The target is a DUF4351 domain-containing protein from Chromatiaceae.

Target sequence: ILQLPRDLELEFTRELMAFEEQAKMPYITSIQRIGRQEGEAAMLLRLIARKFGPPPETVRERITHADSETLLEWSDRILTAQTLDEMLH

Starting binder sequence: GDEDEDAGEDDEERLMRNYLFINLEAAYIFLILRENGEFSPELLFKLIKKVVKNNLGDDASDKEIEKIAKIVFKKILKAAKKQ

In silico complex, binder last:
């Protein structure tokens, strides 16, 4: 009786996580809508701006004209890069 | 693989585009959650799974979704530790 009801605790934790997950669905929906409407390069530029600040025009142009393989490489690097130059090199 | 040879570049291009969007969306979600002070690894992983499912469509198995989500999740956690 003094022992916590582990089944109930696990069930409550699962329900709380589901509620929090649903509360974040508008973020996911908005992000996906932006990507579908603007494309991969625009999405990467938005992410760069959020993480590193607004990029220089030369970087904007370079990203806008990059092919999908290059955009994929940069998208992978943005997760760990500490600077914009590190991401792009 | 041999199956890629018959399915050719269309399947590889489709997979590359899906992975690109998955990376971008997951990173964006991570940044938003951190900015709002609402980051938890469990919540992030569940949201990444939804991102992966939405990009791969209904044909993707739960096992495939979880595999890709774990890869992306580990990349984000590694990046978070470096900050």
């Amino acid at each position: 009786i003094l022992q916590l009801p582990r089944d109930l605790e696990l069930e409550f934790t699962r329900e709380l996580m589901a509620f929090e997950e649903q509360a974040k669905m508008p973020y996911i929906t908005s992000i996906q809508r932006i990507g579908r409407q603007e494309g991969e390069a625009a999405m990467l530029l938005r992410l760069i701006a959020r993480k590193f600040g607004p990029p220089p025009e030369t970087v904007r142009e370079r990203i806008t004209h990059a092919d999908s393989e290059t955009l994929l490489e940069w998208s992978d690097r943005i997760l760990t890069a500490q600077t914009l130059d590190e991401m792009l090199h | 693989g041999d199956e890629d040879e018959d399915a050719g570049e269309d399947d590889e291009e489709r997979l590359m585009r899906n992975y690109l969007f998955i990376n971008l969306e997951a990173a964006y979600i991570f940044l938003i959650l951190r900015e709002n002070g609402e980051f938890s690894p469990e919540l992030l992983f569940k949201l990444i799974k939804k991102v992966v499912k939405n990009n791969l469509g209904d044909d993707a198995s739960d096992k495939e979704i979880e595999k890709i989500a774990k890869i992306v999740f580990k990349k984000i956690l590694k990046a978070a530790k470096k900050q």

All structures and effects on binding come from a structure prediction model, so they are presumably sensible estimates rather than measurements.

The first step, Leu31Phe in the binder's first helix, is predicted to improve binding. Leucine rests against target Lys51, while phenylalanine also reaches target Leu47. The larger ring probably covers more of this nonpolar patch, and the variant becomes the best design so far.

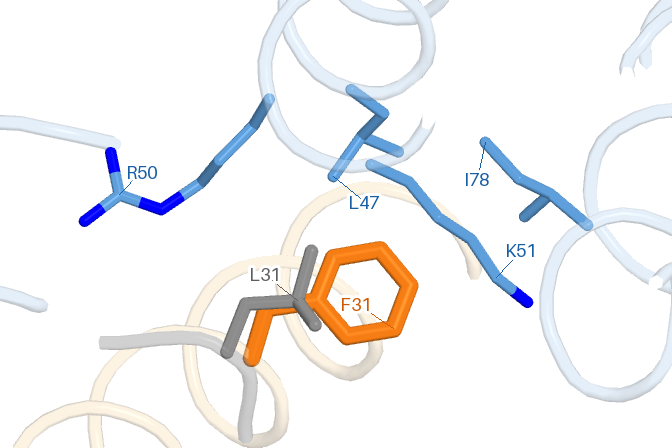
Leu31Phe, with the old side chain in gray, the new one in orange, and target Leu47, Arg50, Lys51 and Ile78 in blue. Here and below, any dashes link polar atoms that lie close in one sampled model; the discussion ignores those that don't recur across predictions.

Adding Asp6Leu, Met16Leu and Ile71Lys is predicted to be helpful, and all three are kept. Only position 16, in the first helix, holds steady contact: leucine retains methionine's packing against target Ser68 and Leu72 and adds Glu69. That makes it a plausible contributor, though its effect is not isolated.

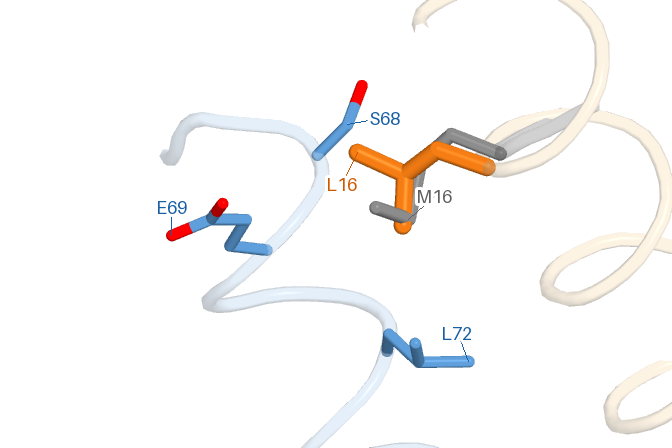
Met16Leu beside target Ser68, Glu69 and Leu72.

With Glu25Arg, Val51Glu and Asn55Glu, predicted affinity falls sharply. The binder can no longer be placed reliably, and the set is dropped. Binder Glu25 normally lies against target Ile31 and hydrogen-bonds to Gln32. From the second helix, Val51 meets target Ile28 and Asn55 grazes Gln32. Reversing one charge and adding two near these isoleucines may be too costly.

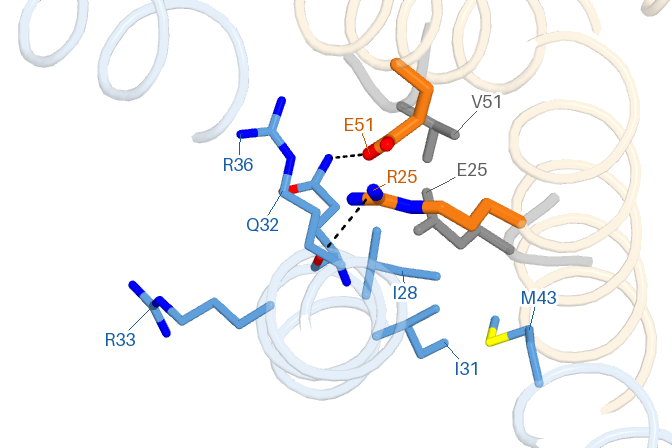
Glu25Arg and Val51Glu near target Ile28, Ile31 and Gln32.

Leu16Met, Asn23His and Leu43Lys together are predicted to be very damaging and are discarded. No dependable complex emerges. Histidine may disrupt the hydrogen bonds from binder Asn23 to target Ser75 and Asp76, and lysine may pack less well than the second helix's Leu43 against target Met17, Glu20 and Glu21.

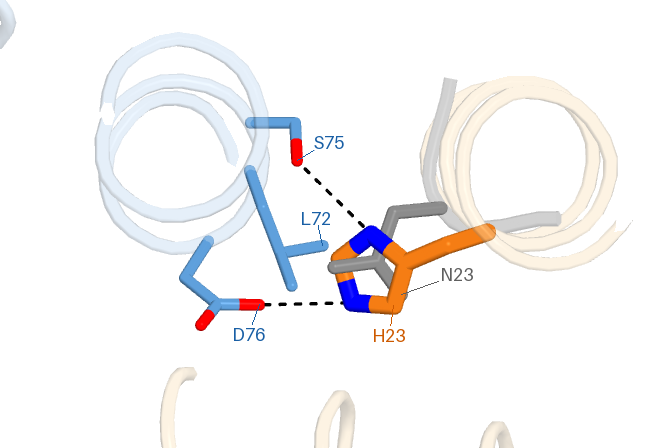
Asn23His with target Leu72, Ser75 and Asp76.

Glu25Gln alone is expected to reduce affinity greatly and is not kept. Glutamate contacts target Ile31 and Gln32, whereas the variant has no trustworthy bound position. Glutamine is similar in size and can also hydrogen-bond, so the negative charge or the second acceptor oxygen seems to matter here.

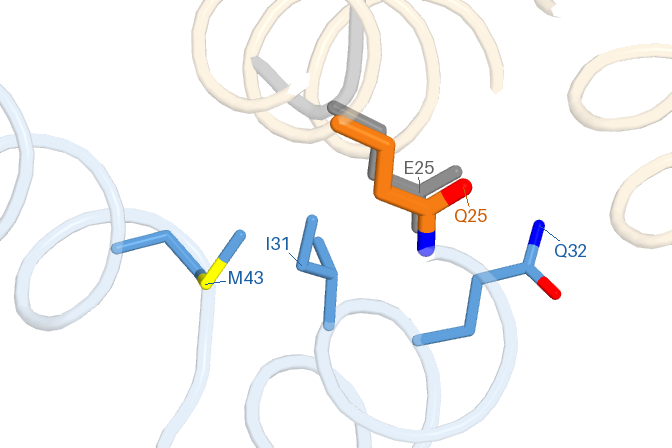
Glu25Gln laid onto the earlier design's pose, near target Ile31, Gln32 and Met43.

Tyr28Leu is predicted to be tolerated, with essentially no change. Both side chains reach from the first helix to target Ile31, Leu47 and Arg50, suggesting that the ring and hydroxyl are dispensable. The best design so far retains tyrosine.

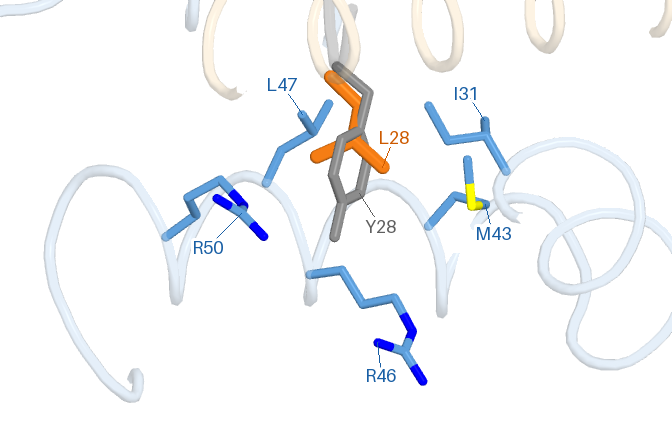
Tyr28Leu among target Ile31, Leu47 and Arg50.

Predicted affinity rises with Ala27Leu, which is carried forward. Alanine touches only target Leu47, while leucine extends from the first helix to Ser75, Ile78 and Leu79 as well. Binder Phe30 and Phe31 also gain contact with target Leu79. Filling this largely hydrophobic space apparently outweighs the loss of binder Asn23's hydrogen bonds.

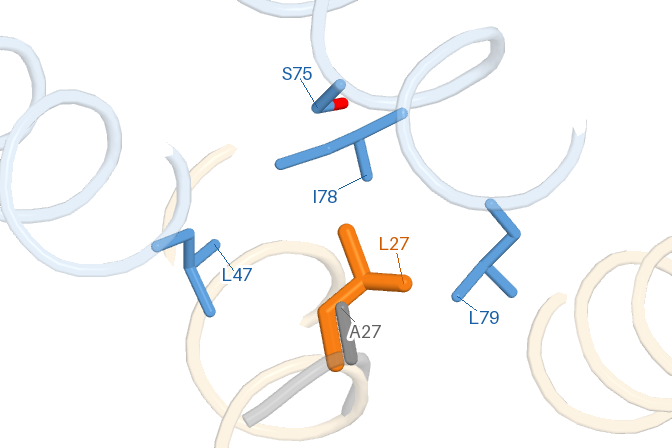
Ala27Leu with target Leu47, Ser75, Ile78 and Leu79.

Val52Ala is predicted to be harmless but offers no gain, so valine stays. Neither residue at this second-helix position steadily touches the target. Binder Leu47 and Lys50 lose their contacts with target Glu21, including a salt bridge, at no evident cost.

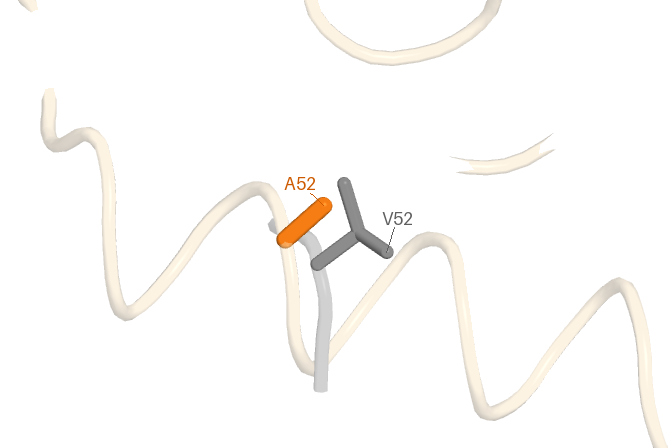
Val52Ala, with no target residue close enough to be drawn.

The step combining Asp11Pro, Ile32Asp and Glu42Lys is predicted to be very harmful and is rejected. Binder position 32 trades packing against target Tyr27 for a salt bridge with Arg50, possibly a poor exchange for nonpolar contact. Positions 11 and 42 have little or no contact either way, although proline could disturb the first helix.

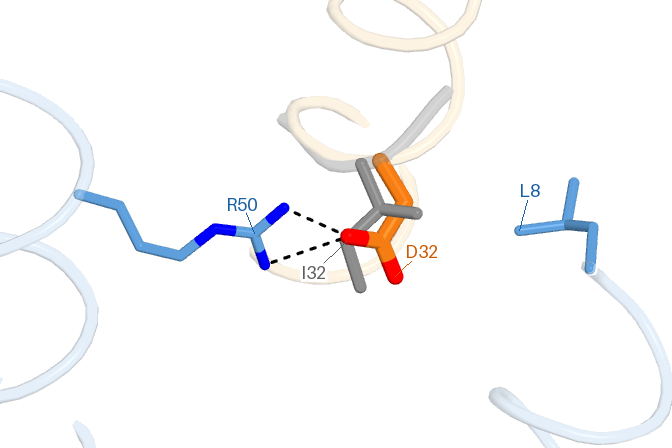
Ile32Asp near target Leu8 and Arg50, with the old binder laid onto the new pose.

Leu27Gly, Phe31Gln and Gln83Leu are predicted to impair binding severely and are left behind. Gly27 only brushes target Leu47 and Leu79, and Gln31 keeps just Lys51 from phenylalanine's broad footprint. The binder's terminal residue also loses its hydrogen bond to the backbone of target Leu79. Uncovering the hydrophobic patch is a likely cause, and glycine may also loosen the helix.

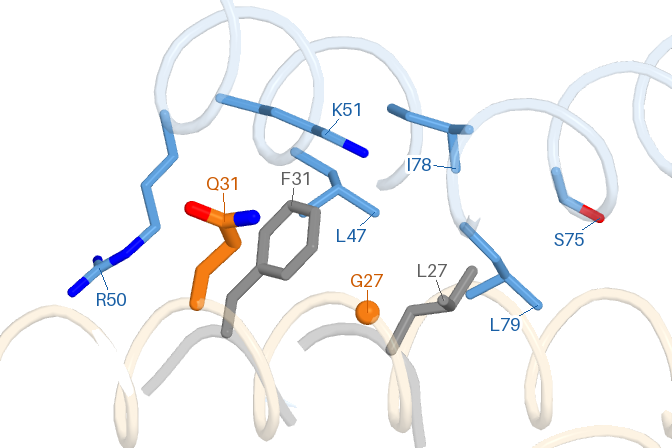
Phe31Gln and Leu27Gly facing target Leu47, Lys51, Ile78 and Leu79.

Predicted affinity falls steeply with Tyr19Gly, Glu25Gln and Glu35Asp, and none is adopted. The binding arrangement becomes uncertain, as it does with Glu25Gln alone. Removing binder Tyr19's ring from target Leu72 and shortening Glu35, the salt-bridge partner of target Arg50, may add to the damage.

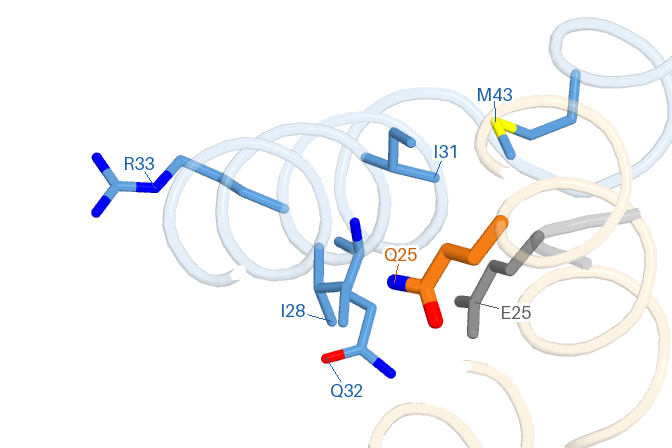
Glu25Gln superimposed on the earlier design's pose, with target Ile28, Ile31 and Gln32.

Leu20Ile, Glu35Ala and Leu43Lys are expected to reduce affinity greatly and are set aside. Again there is no reliable placement. Binder Leu20 nestles among target Glu40, Ser68, Leu71 and Leu72, where isoleucine's different branching may fit poorly, and alanine cannot pair with target Arg50. Leu43Lys recurs in a damaging set, but its own share is unknown.

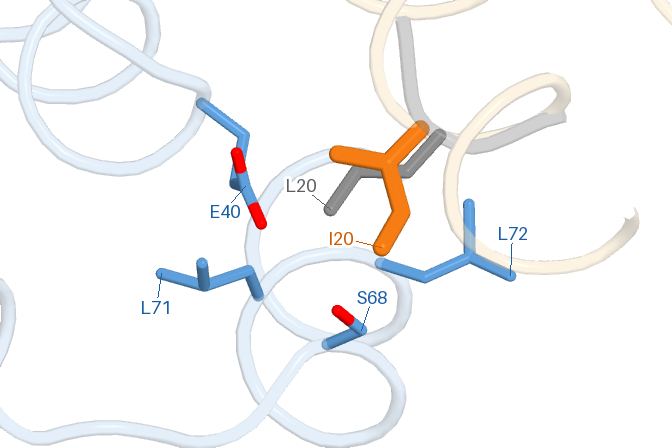
Leu20Ile laid onto the earlier design's pose, among target Glu40, Ser68, Leu71 and Leu72.

The combination of Arg17Tyr, Leu24Trp and Gln83His is predicted to be highly damaging and is dropped. The model cannot settle on a complex. Binder Leu24 sits against target Glu40, Met43 and Leu44, where tryptophan is probably too bulky. Tyrosine also cannot reproduce Arg17's salt bridge to target Glu40, and histidine may disturb Gln83's hold on target Leu79.

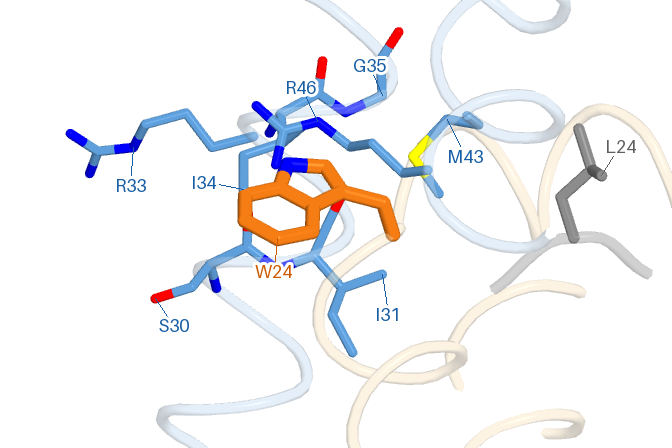
Leu24Trp overlaid on the earlier design's pose, near target Ile31, Ile34, Met43 and Arg46.

Asp4Ala, Phe21Leu and Tyr28Leu are predicted to be advantageous and enter the best design so far. Loop position 4 makes no steady contact. Leu21 keeps target Gly35 but releases Gly39 and Glu40, while Leu28 keeps target Ile31, Leu47 and Arg50 but releases Arg46. Hydrogen bonds appear between binder Glu13 and target Ser68 and, through the backbone, between binder Val51 and target Gln32. Smaller side chains may let the helices seat better, but no single mutation can be credited.

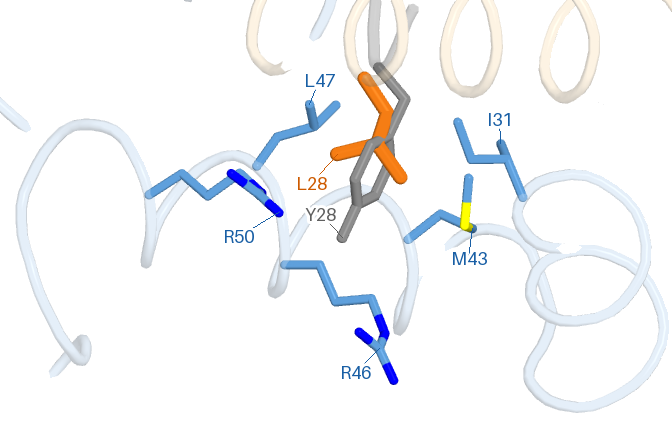
Tyr28Leu beside target Ile31, Arg46, Leu47 and Arg50.

Leu21Phe, Asn23Leu and Asp62Glu are predicted to impair binding and are not retained. Phe21 regains target Gly39 and Glu40, position 23 shifts from target Leu72 to Ser75, and position 62 stays out of the interface. The bond from binder Glu13 to target Ser68 disappears, perhaps because the added bulk alters the seating.

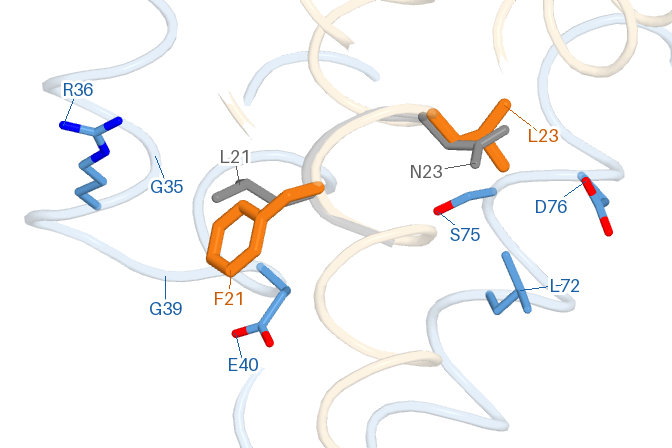
Leu21Phe and Asn23Leu with target Gly35, Gly39, Glu40, Leu72 and Ser75.

With Leu21Phe, Glu25Gln and Val51Ala, predicted affinity falls, leaving the best design so far unchanged. Phe21 and Gln25 both pick up target Met43, but Gln25 lacks the hydrogen bond to target Gln32, and Ala51 no longer reaches target Ile28. Either loss could contribute. The penalty is milder than in earlier steps containing Glu25Gln, suggesting that its cost depends on the surrounding sequence.

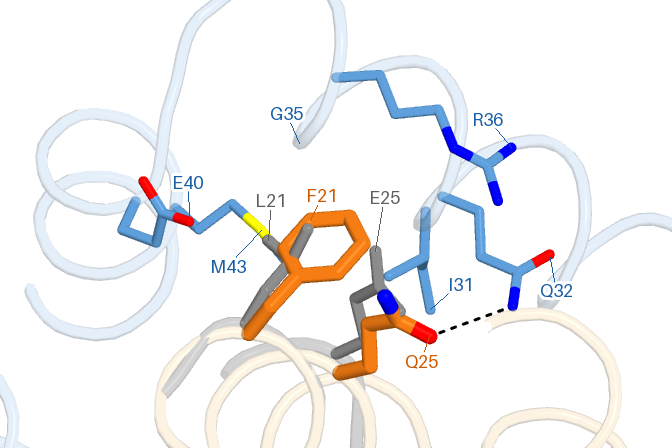
Glu25Gln and Leu21Phe near target Ile31, Gln32, Gly35 and Met43.

Asp2Asn, Glu5Pro and Tyr19Glu are predicted to be harmful and are discarded. In the binder's opening loop, Asn2 just grazes target Arg36 and Pro5 makes no steady contact. Glu19 still meets target Leu72, though a charged group probably suits leucine less than a ring does. Binder Asn23 recovers its hydrogen bonds, but Glu13 loses target Ser68 and Leu21 loses target Gly35.

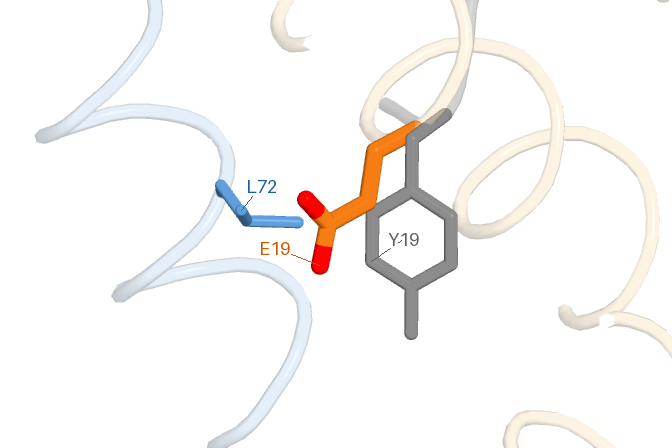
Tyr19Glu against target Leu72.

The best design overall carries Asp4Ala, Asp6Leu, Met16Leu, Phe21Leu, Ala27Leu, Tyr28Leu, Leu31Phe and Ile71Lys. It is predicted to bind far better than the start, with a confidently modelled interface.

Final binder sequence: GDEAELAGEDDEERLLRNYLLINLEALLIFFILRENGEFSPELLFKLIKKVVKNNLGDDASDKEIEKIAKKVFKKILKAAKKQ

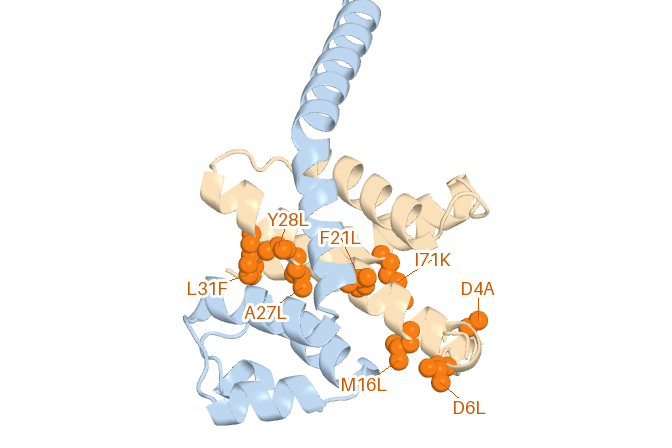
The final complex, with the target in pale blue, the binder in pale orange and side chains that differ from the start as orange spheres.

Against this target, the predictions favor a hydrophobic face on the binder's first helix. The clearest evidence supports Leu27 and Phe31, large nonpolar side chains covering target Leu47, Ile78 and Leu79. Leucines at binder positions 16, 20, 21, 24 and 28, with Tyr19 and Ile32, extend that face, although their support comes mostly from combined mutations. Among polar binder residues, glutamate is favored at position 25 opposite target Gln32, while Arg17 and Glu35 pair with target Glu40 and Arg50. The second helix adds Leu43, Leu47 and Val51 along the target stretch from Glu20 to Ile28.

The predictions argue against replacing binder Glu25, even with glutamine. More tentatively, they disfavor glycine or polar residues at 27 and 31, charges at 19, 32, 43 and 51, and bulky rings at 21 and 24.